Target, a glyoxylase-like metal-dependent hydrolase (beta-lactamase superfamily II) from Actinomycetes: MLHVASLDLVVAGDVIYNDVHQFLREAQGDGINAWLRAIDAVESLRPRLVVAGHKNKVLDDDARRTIRETREYLTTAATMLAEQTTALDFFNAMLQRFPDRLNPGALWGGATALYA

Starting binder, an antibody Fv, heavy chain then light chain: VH: EVQLQESGPSLVKPSQTLSLTCSVTGDSKNRGFWSWIRKFPGNKLEYMGYISNEEVTYYHPSLKSRISITRDTSKNQHYLQLSSVTTEDTATYYCANFSLSYWGEGTLVTVSA VL: DIVLTQSPATLSVTPGDSVSLSCRASQSVRKFLHWYQQKSHESPRLLIKYADRLESGIPSRFSGSGSGTDFTLSINSVETEDFGMYFCQQGSEFPLTFGGGTKLEIK

Residues were numbered sequentially along each chain shown, so the numbers may differ from those of standard antibody schemes. The structures and the outcomes described here were all computed, and none was measured.

The modelled site on the target was largely helical. It ran from Leu88 to Gln96, through a loop around Pro99, Asp100 and Asn103, and on to Pro104, Gly105, Ala106, Trp108 and Gly109. Phe23 and Arg25 lay at its edge. The heavy chain covered the Trp108 side: Phe33, Tyr50 and Phe98 all packed against that tryptophan, and Arg31 reached Phe23 and Ala106. The light chain covered the stretch from Leu88 to Asp100. There Arg30 formed a salt bridge with target Asp89, Phe32 and Tyr50 lay against target Asn92, and Lys49 and Arg53 met the loop at Pro99. Each round below mutated the best design so far, called the reference.

**Round 1: light-chain Phe32→Asn**

This round made a single mutation in the first light-chain complementarity-determining region (CDR-L1). The variant came out far behind the reference in the prediction, and the starting design was kept. In the reference, Phe32 packed on target Asn92. With asparagine there, the model settled on no reliable placement of the binder, so no replacement contact can be described. A likely reason is the loss of a large aromatic surface, which a small polar side chain could not replace.

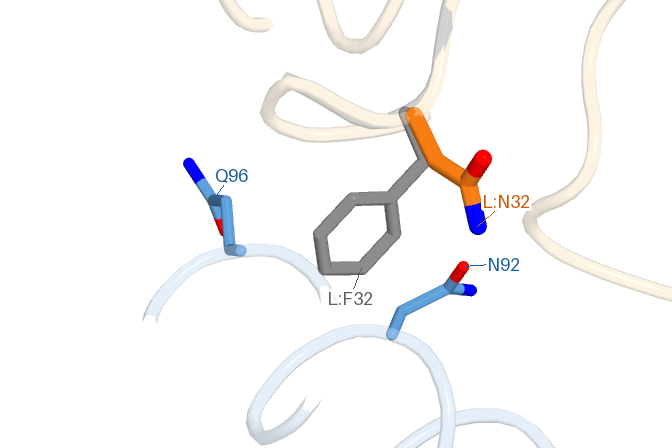
Light-chain Phe32→Asn laid onto the earlier pose, with the old side chain in gray, the new one in orange, and target Asn92 and Gln96 in blue. The close-ups each come from a single predicted structure, whose polar contacts are dashed; the description keeps to bonds found in a majority of the models.

**Round 2: light-chain Tyr50→Asp + light-chain Glu93→Arg**

One mutation fell in CDR-L2 and the other in CDR-L3. Together they had a strongly negative predicted effect, and the reference was unchanged. Tyr50 had been a central light-chain contact, hydrogen-bonded to target Asn92 and packed on Asn92, Leu95 and Gln96. Glu93 had only grazed target Leu88. Removing the broad tyrosine surface probably mattered, but the pair was tested together and no dependable pose was obtained, so the share of each mutation stays open.

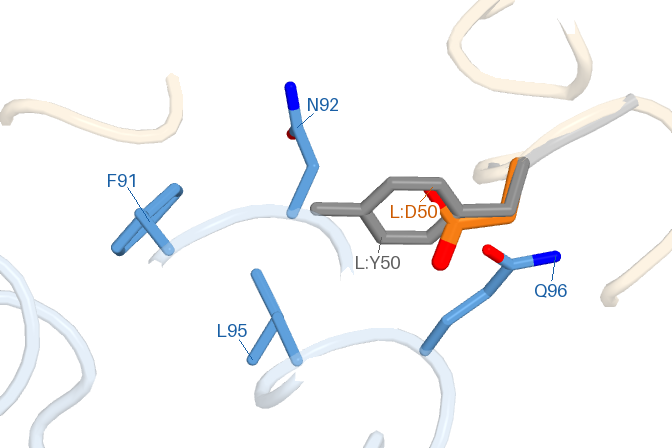
Light-chain Tyr50→Asp laid onto the earlier pose, with target Phe91, Asn92, Leu95 and Gln96.

**Round 3: heavy-chain Tyr50→His + light-chain Arg53→Trp**

These mutations changed CDR-H2 and CDR-L2, on opposite sides of the site. The double variant was much less likely to bind, by the model, and was not carried forward. Heavy-chain Tyr50 had both packed on target Trp108 and hydrogen-bonded to it, while light-chain Arg53 had packed on target Pro99. Histidine is smaller than tyrosine and may have covered Trp108 less well. The round could not separate that effect from the arginine-to-tryptophan change, and the variant's own contacts were too uncertain to interpret.

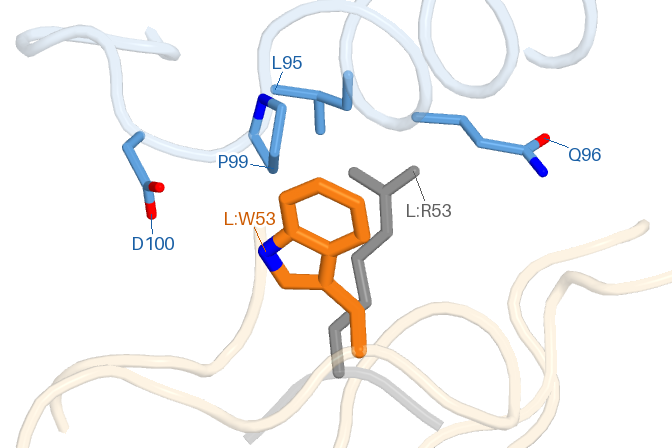
Light-chain Arg53→Trp, with target Leu95, Gln96, Pro99 and Asp100.

**Round 4: heavy-chain Arg31→Tyr + light-chain Phe94→Leu**

Here CDR-H1 and CDR-L3 were mutated together. The variant came out behind in the prediction, by a clear margin though not an extreme one, and the reference stood. Arg31 had packed on target Phe23 and Ala106, with a hydrogen bond between its backbone and that of Ala106. Phe94 had packed on target Leu88 and Trp108. Leucine keeps the hydrophobic character of phenylalanine but loses the ring, which may have weakened the contact with Trp108. Without a trustworthy pose, neither mutation could be singled out.

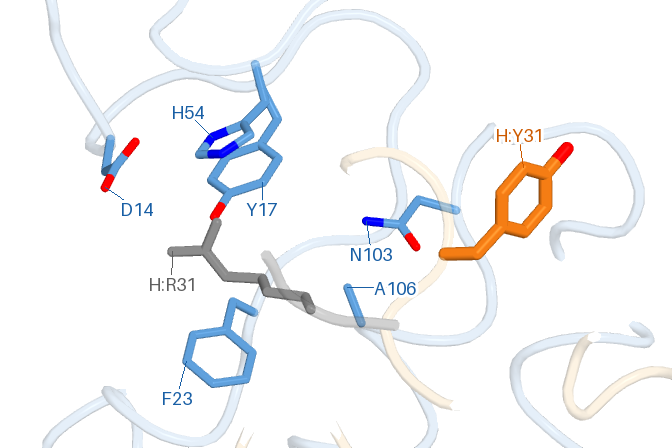
Heavy-chain Arg31→Tyr laid onto the earlier pose, with target Asp14, Tyr17, Phe23, His54, Asn103 and Ala106.

**Round 5: heavy-chain Tyr50→Gly + light-chain Phe32→Ser**

Both mutations replaced an aromatic residue with a very small one. The predicted effect was negative and large, so neither was kept. Tyr50 had supplied packing and a hydrogen bond at target Trp108, and Phe32 had packed on target Asn92. Glycine has no side chain and serine only a short polar one, so a loss of contact surface on both chains is the probable cause. How the loss divided between them was not resolved.

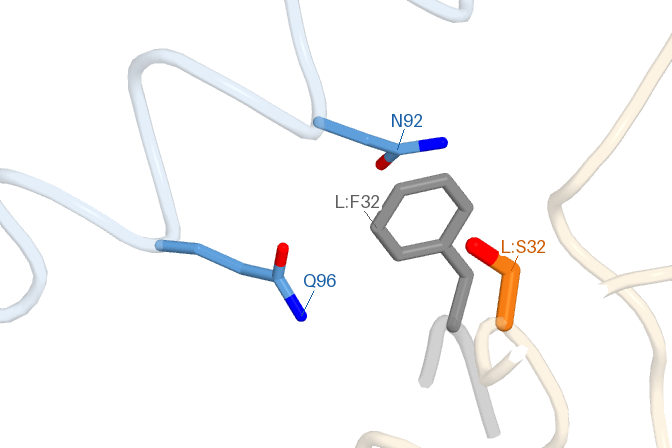
Light-chain Phe32→Ser, with target Asn92 and Gln96.

**Round 6: light-chain Lys49→Tyr**

This single mutation lay in the light-chain framework, just before CDR-L2. By the model, the variant was far less likely to bind, and lysine was retained. Lys49 had formed a salt bridge with target Asp100, and its side chain had hydrogen-bonded to the backbone of target Pro99. Tyrosine is uncharged and cannot form that salt bridge, which offers a plausible reason for the fall. The model gave no firm arrangement for the tyrosine itself.

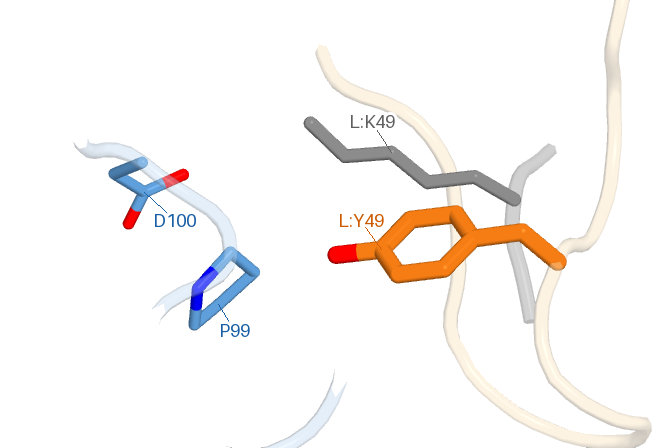
Light-chain Lys49→Tyr, with target Pro99 and Asp100.

**Round 7: light-chain Phe32→Asp + light-chain Gly91→Ser**

The mutations sat in CDR-L1 and CDR-L3, both beside target Asn92. The pair fell far behind the reference in the prediction and was dropped. Phe32 had packed on Asn92, while Gly91 had hydrogen-bonded to it through its backbone. Aspartate brought a charge and removed the aromatic ring, a probable handicap at position 32. The effect of serine at position 91 could not be judged from this pair.

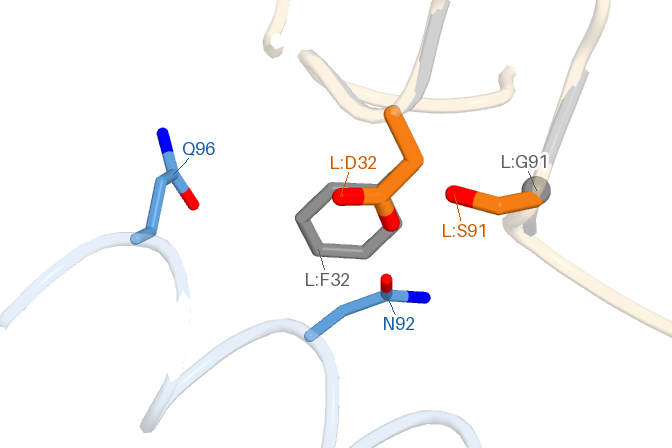
Light-chain Phe32→Asp and Gly91→Ser laid onto the earlier pose, with target Asn92 and Gln96.

**Round 8: heavy-chain Phe33→Val**

A single CDR-H1 mutation exchanged a large aromatic side chain for a smaller hydrophobic one. The variant came out ahead in the prediction and became the new reference, with Val33 carried forward. Phe33 had packed on target Gly105, Trp108 and Gly109. Val33 kept the first two contacts and gave up Gly109, while light-chain Phe32 now also packed on target Gln96. The smaller side chain may have suited this part of the surface better, although the contacts alone do not establish why.

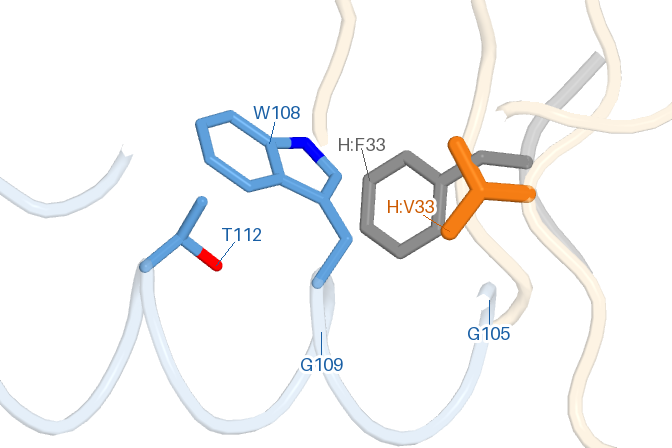
Heavy-chain Phe33→Val, with target Gly105, Trp108, Gly109 and Thr112.

**Round 9: heavy-chain Tyr50→Ile + light-chain Phe94→Tyr**

These mutations touched two residues that shared target Trp108. Their combined predicted effect was strongly negative, and the reference kept both original residues. Tyr50 had packed on Trp108 and hydrogen-bonded to it; Phe94 had packed on Trp108 and Leu88. Isoleucine is hydrophobic but cannot form a side-chain hydrogen bond, which may have contributed. Phe94→Tyr was a milder change, yet its effect remained hidden in the pair, and the pose was again unreliable.

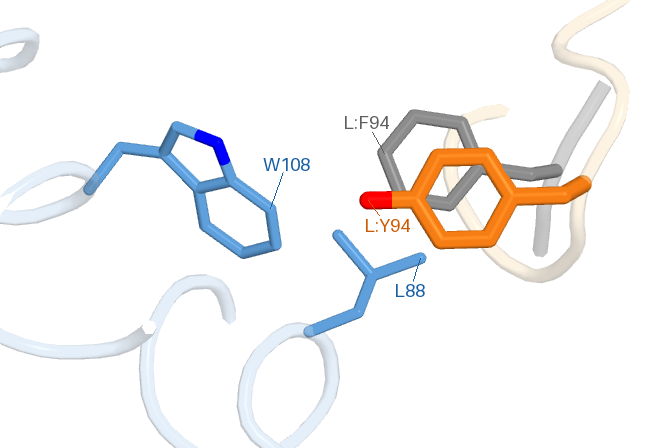
Light-chain Phe94→Tyr laid onto the earlier pose, with target Leu88 and Trp108.

**Round 10: light-chain Lys49→Glu + light-chain Arg53→Phe**

Both mutations removed a positive charge near the target's Pro99 loop. The variant was far less likely to bind, by the model, and both basic residues stayed. Lys49 had paired with target Asp100, hydrogen-bonded to the backbone of Pro99 and packed on it; Arg53 had also packed on Pro99. Glutamate would place a negative charge near the negative Asp100, so repulsion is a reasonable inference. The part played by Arg53→Phe was not isolated.

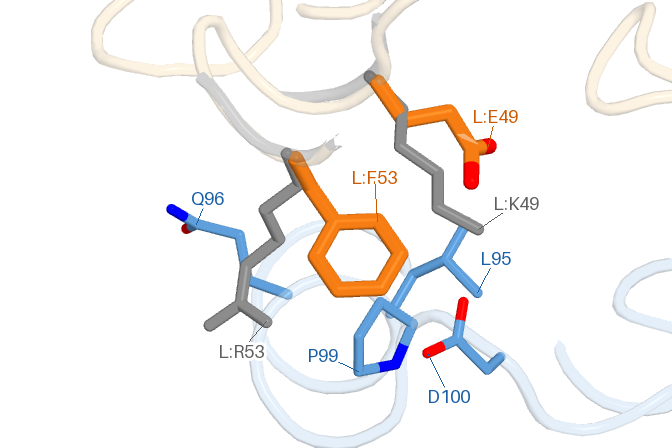
Light-chain Lys49→Glu and Arg53→Phe laid onto the earlier pose, with target Leu95, Gln96, Pro99 and Asp100.

**Round 11: heavy-chain Asn53→Asp**

This CDR-H2 mutation added a negative charge with little change in size. The prediction placed the variant level with the reference, which was left as it was. Neither Asn53 nor Asp53 made a lasting contact with the target in the models. That fits the neutral result: a side chain away from the interface has little direct means of altering it.

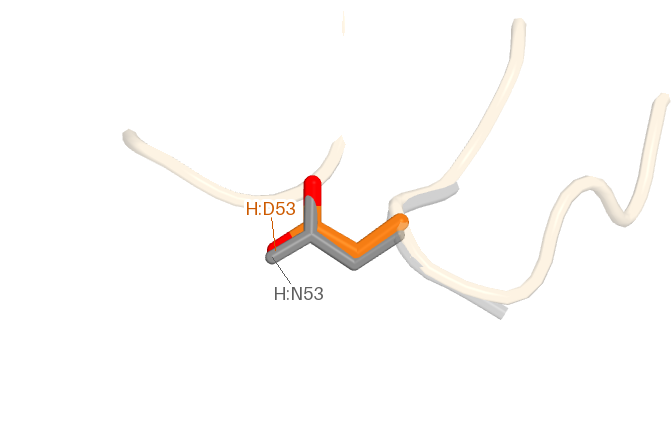
Heavy-chain Asn53→Asp, with no target residue close enough to be drawn.

**Round 12: light-chain Lys31→Gln + light-chain Lys49→Phe**

Two lysines were replaced, one in CDR-L1 and one in the framework. The variant came out far behind in the prediction, and neither mutation was adopted. Lys31 had made only a marginal contact with target Gln96, whereas Lys49 had held Asp100 and Pro99. In the new model the binder shifted, and neither replacement kept a steady target contact. Heavy-chain Val33 also lost Gly105, and light-chain Phe32 lost Asn92 and Gln96. Losing the charge at position 49 may have contributed, but the mutations were not separated.

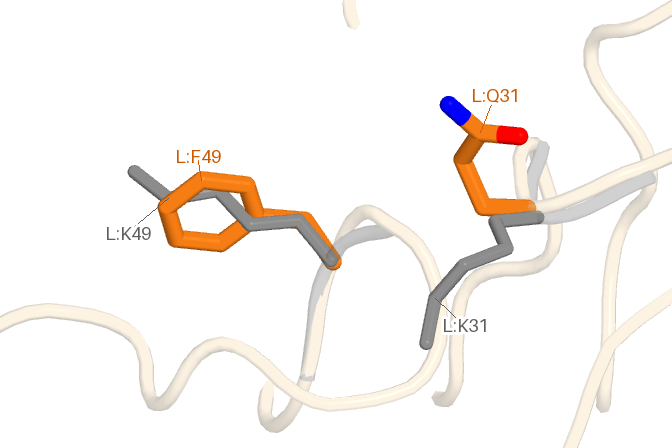
Light-chain Lys49→Phe and Lys31→Gln, with the old binder laid onto the new pose and no target residue close enough to be drawn.

**Round 13: heavy-chain Lys29→Leu + light-chain Phe32→Tyr**

One mutation was in CDR-H1 and the other in CDR-L1. The predicted effect was positive, and both Leu29 and Tyr32 entered the reference. Lys29 had only brushed target Gly53 and His54; Leu29 formed a backbone hydrogen bond to target Asn103. Tyr32 still packed on Asn92, though the contact with Gln96 was absent from this model. Tyrosine preserved the aromatic ring at position 32, which may be why it was tolerated there. The gain belongs to the pair, not to either mutation alone.

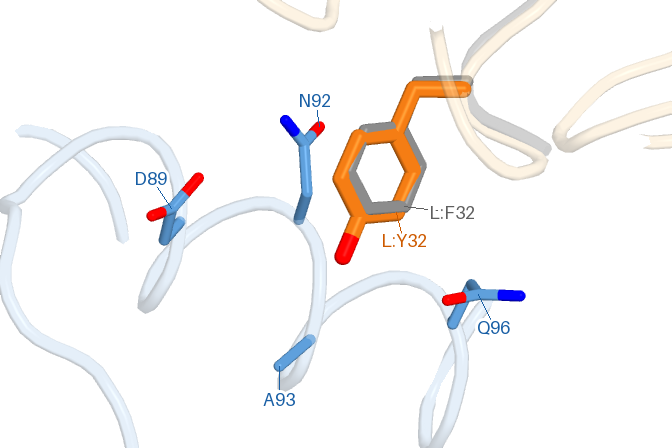
Light-chain Phe32→Tyr, with target Asp89, Asn92, Ala93 and Gln96.

**Round 14: heavy-chain Ser99→Thr + light-chain Gly91→Ala**

These were two small enlargements, in CDR-H3 and CDR-L3. The variant was more likely to bind, by the model, so Thr99 and Ala91 were carried forward. Ser99 had packed on target Pro104; Thr99 kept that contact and added target Phe91. Ala91 preserved the backbone hydrogen bond to target Asn92. Threonine's extra methyl group probably accounts for the added packing, but the improvement cannot be assigned to it alone.

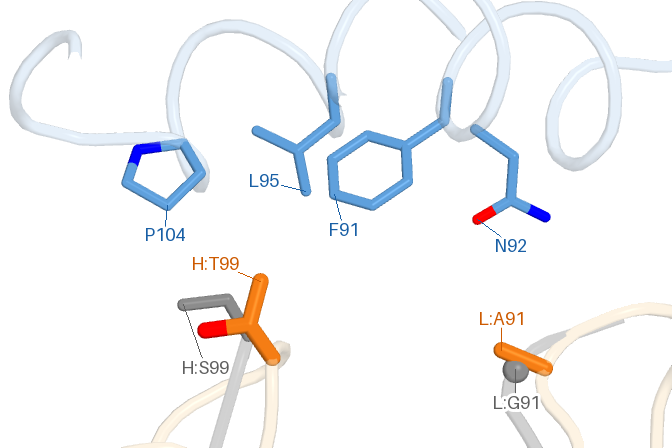
Heavy-chain Ser99→Thr and light-chain Gly91→Ala, with target Phe91, Asn92, Leu95 and Pro104.

**Round 15: heavy-chain Arg31→Leu + heavy-chain Tyr50→Phe**

Both mutations, in CDR-H1 and CDR-H2, removed polar groups. The pair came out plainly behind in the prediction, and the reference held. Arg31 had packed on target Phe23 and Ala106 and hydrogen-bonded to Asn103 through its backbone; Leu31 only skimmed Asn103. Phe50 still packed on target Trp108 but no longer hydrogen-bonded to it, as expected without the tyrosine hydroxyl. Light-chain Tyr32 also lost Gln96. Which loss weighed more is unknown.

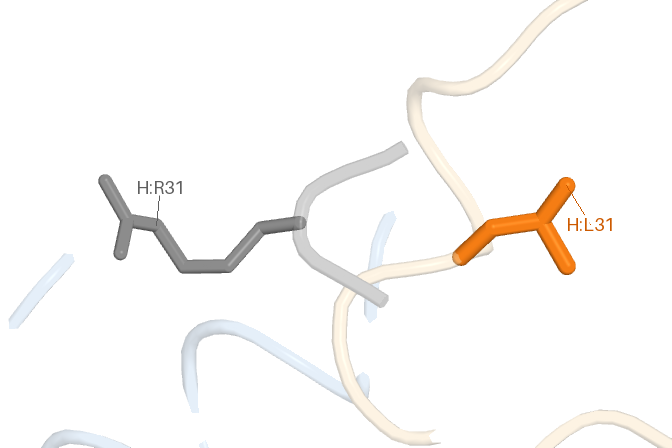
Heavy-chain Arg31→Leu, with the old binder laid onto the new pose and no target residue close enough to be drawn.

**Round 16: heavy-chain Phe98→Ile + light-chain Ala91→Pro**

The mutations affected CDR-H3 and CDR-L3. No meaningful difference from the reference was predicted, and Phe98 and Ala91 were retained. Ile98 packed on target Phe91 and Trp108, as Phe98 had, and Pro91 kept the backbone hydrogen bond to Asn92. Heavy-chain Leu29 gained a contact with target Val20, without a visible benefit in the ranking. The preserved hydrophobic contacts are consistent with the near-tie, though opposing effects within the pair cannot be excluded.

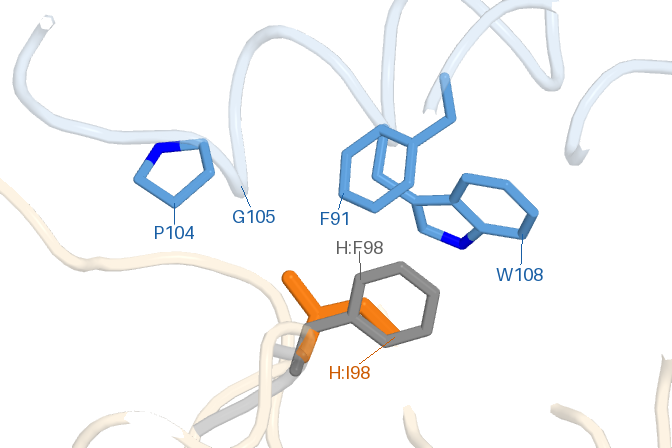
Heavy-chain Phe98→Ile, with target Phe91, Pro104, Gly105 and Trp108.

**The final design and what the target favored**

The best design was the one reached in round 14. It carried heavy-chain Val33, Leu29 and Thr99 with light-chain Tyr32 and Ala91, and was predicted to be a far better binder than the start, with a confidently modelled interface.

Final binder, heavy chain then light chain: VH: EVQLQESGPSLVKPSQTLSLTCSVTGDSLNRGVWSWIRKFPGNKLEYMGYISNEEVTYYHPSLKSRISITRDTSKNQHYLQLSSVTTEDTATYYCANFTLSYWGEGTLVTVSA VL: DIVLTQSPATLSVTPGDSVSLSCRASQSVRKYLHWYQQKSHESPRLLIKYADRLESGIPSRFSGSGSGTDFTLSINSVETEDFGMYFCQQASEFPLTFGGGTKLEIK

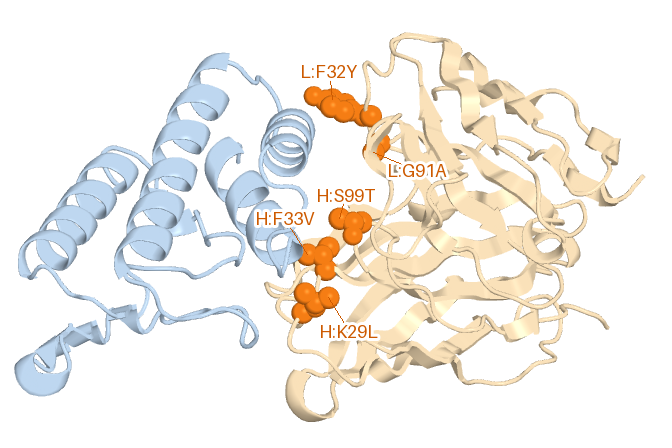
The whole final complex, with the target in pale blue, the binder in pale orange, and the side chains that differ from the start as orange spheres.

The predictions favored an aromatic residue at light-chain position 32, against target Asn92. Tyrosine was accepted there alongside Leu29, whereas asparagine failed alone and serine and aspartate failed in pairs. They also favored lysine at light-chain position 49, beside Pro99 and Asp100: tyrosine failed alone, and glutamate and phenylalanine failed in pairs. The salt bridge to Asp100 was not among the final model's contacts, so charge may be only part of the reason.

At target Trp108, heavy-chain Tyr50 offered both packing and a hydrogen bond. Every replacement tried there fell behind, but always with a second mutation, so the case for tyrosine is strong rather than proven. Valine at heavy-chain position 33 has firmer support, having been tested alone. Position 98 appeared to need a hydrophobic side chain more than an aromatic one, and threonine at 99 was favorable as part of a pair.

Light-chain position 91 seemed to work through its backbone: alanine and proline both kept the bond to Asn92, while serine was tested only beside a damaging change at position 32. Light-chain Tyr50, Arg53 and Phe94 and heavy-chain Arg31 are best kept, with the caution that none was tested alone. Heavy-chain position 53 lay outside the contacts and offered little to gain from the one change tried. The mutations to avoid first are small or charged residues at light-chain position 32 and the loss of lysine at position 49.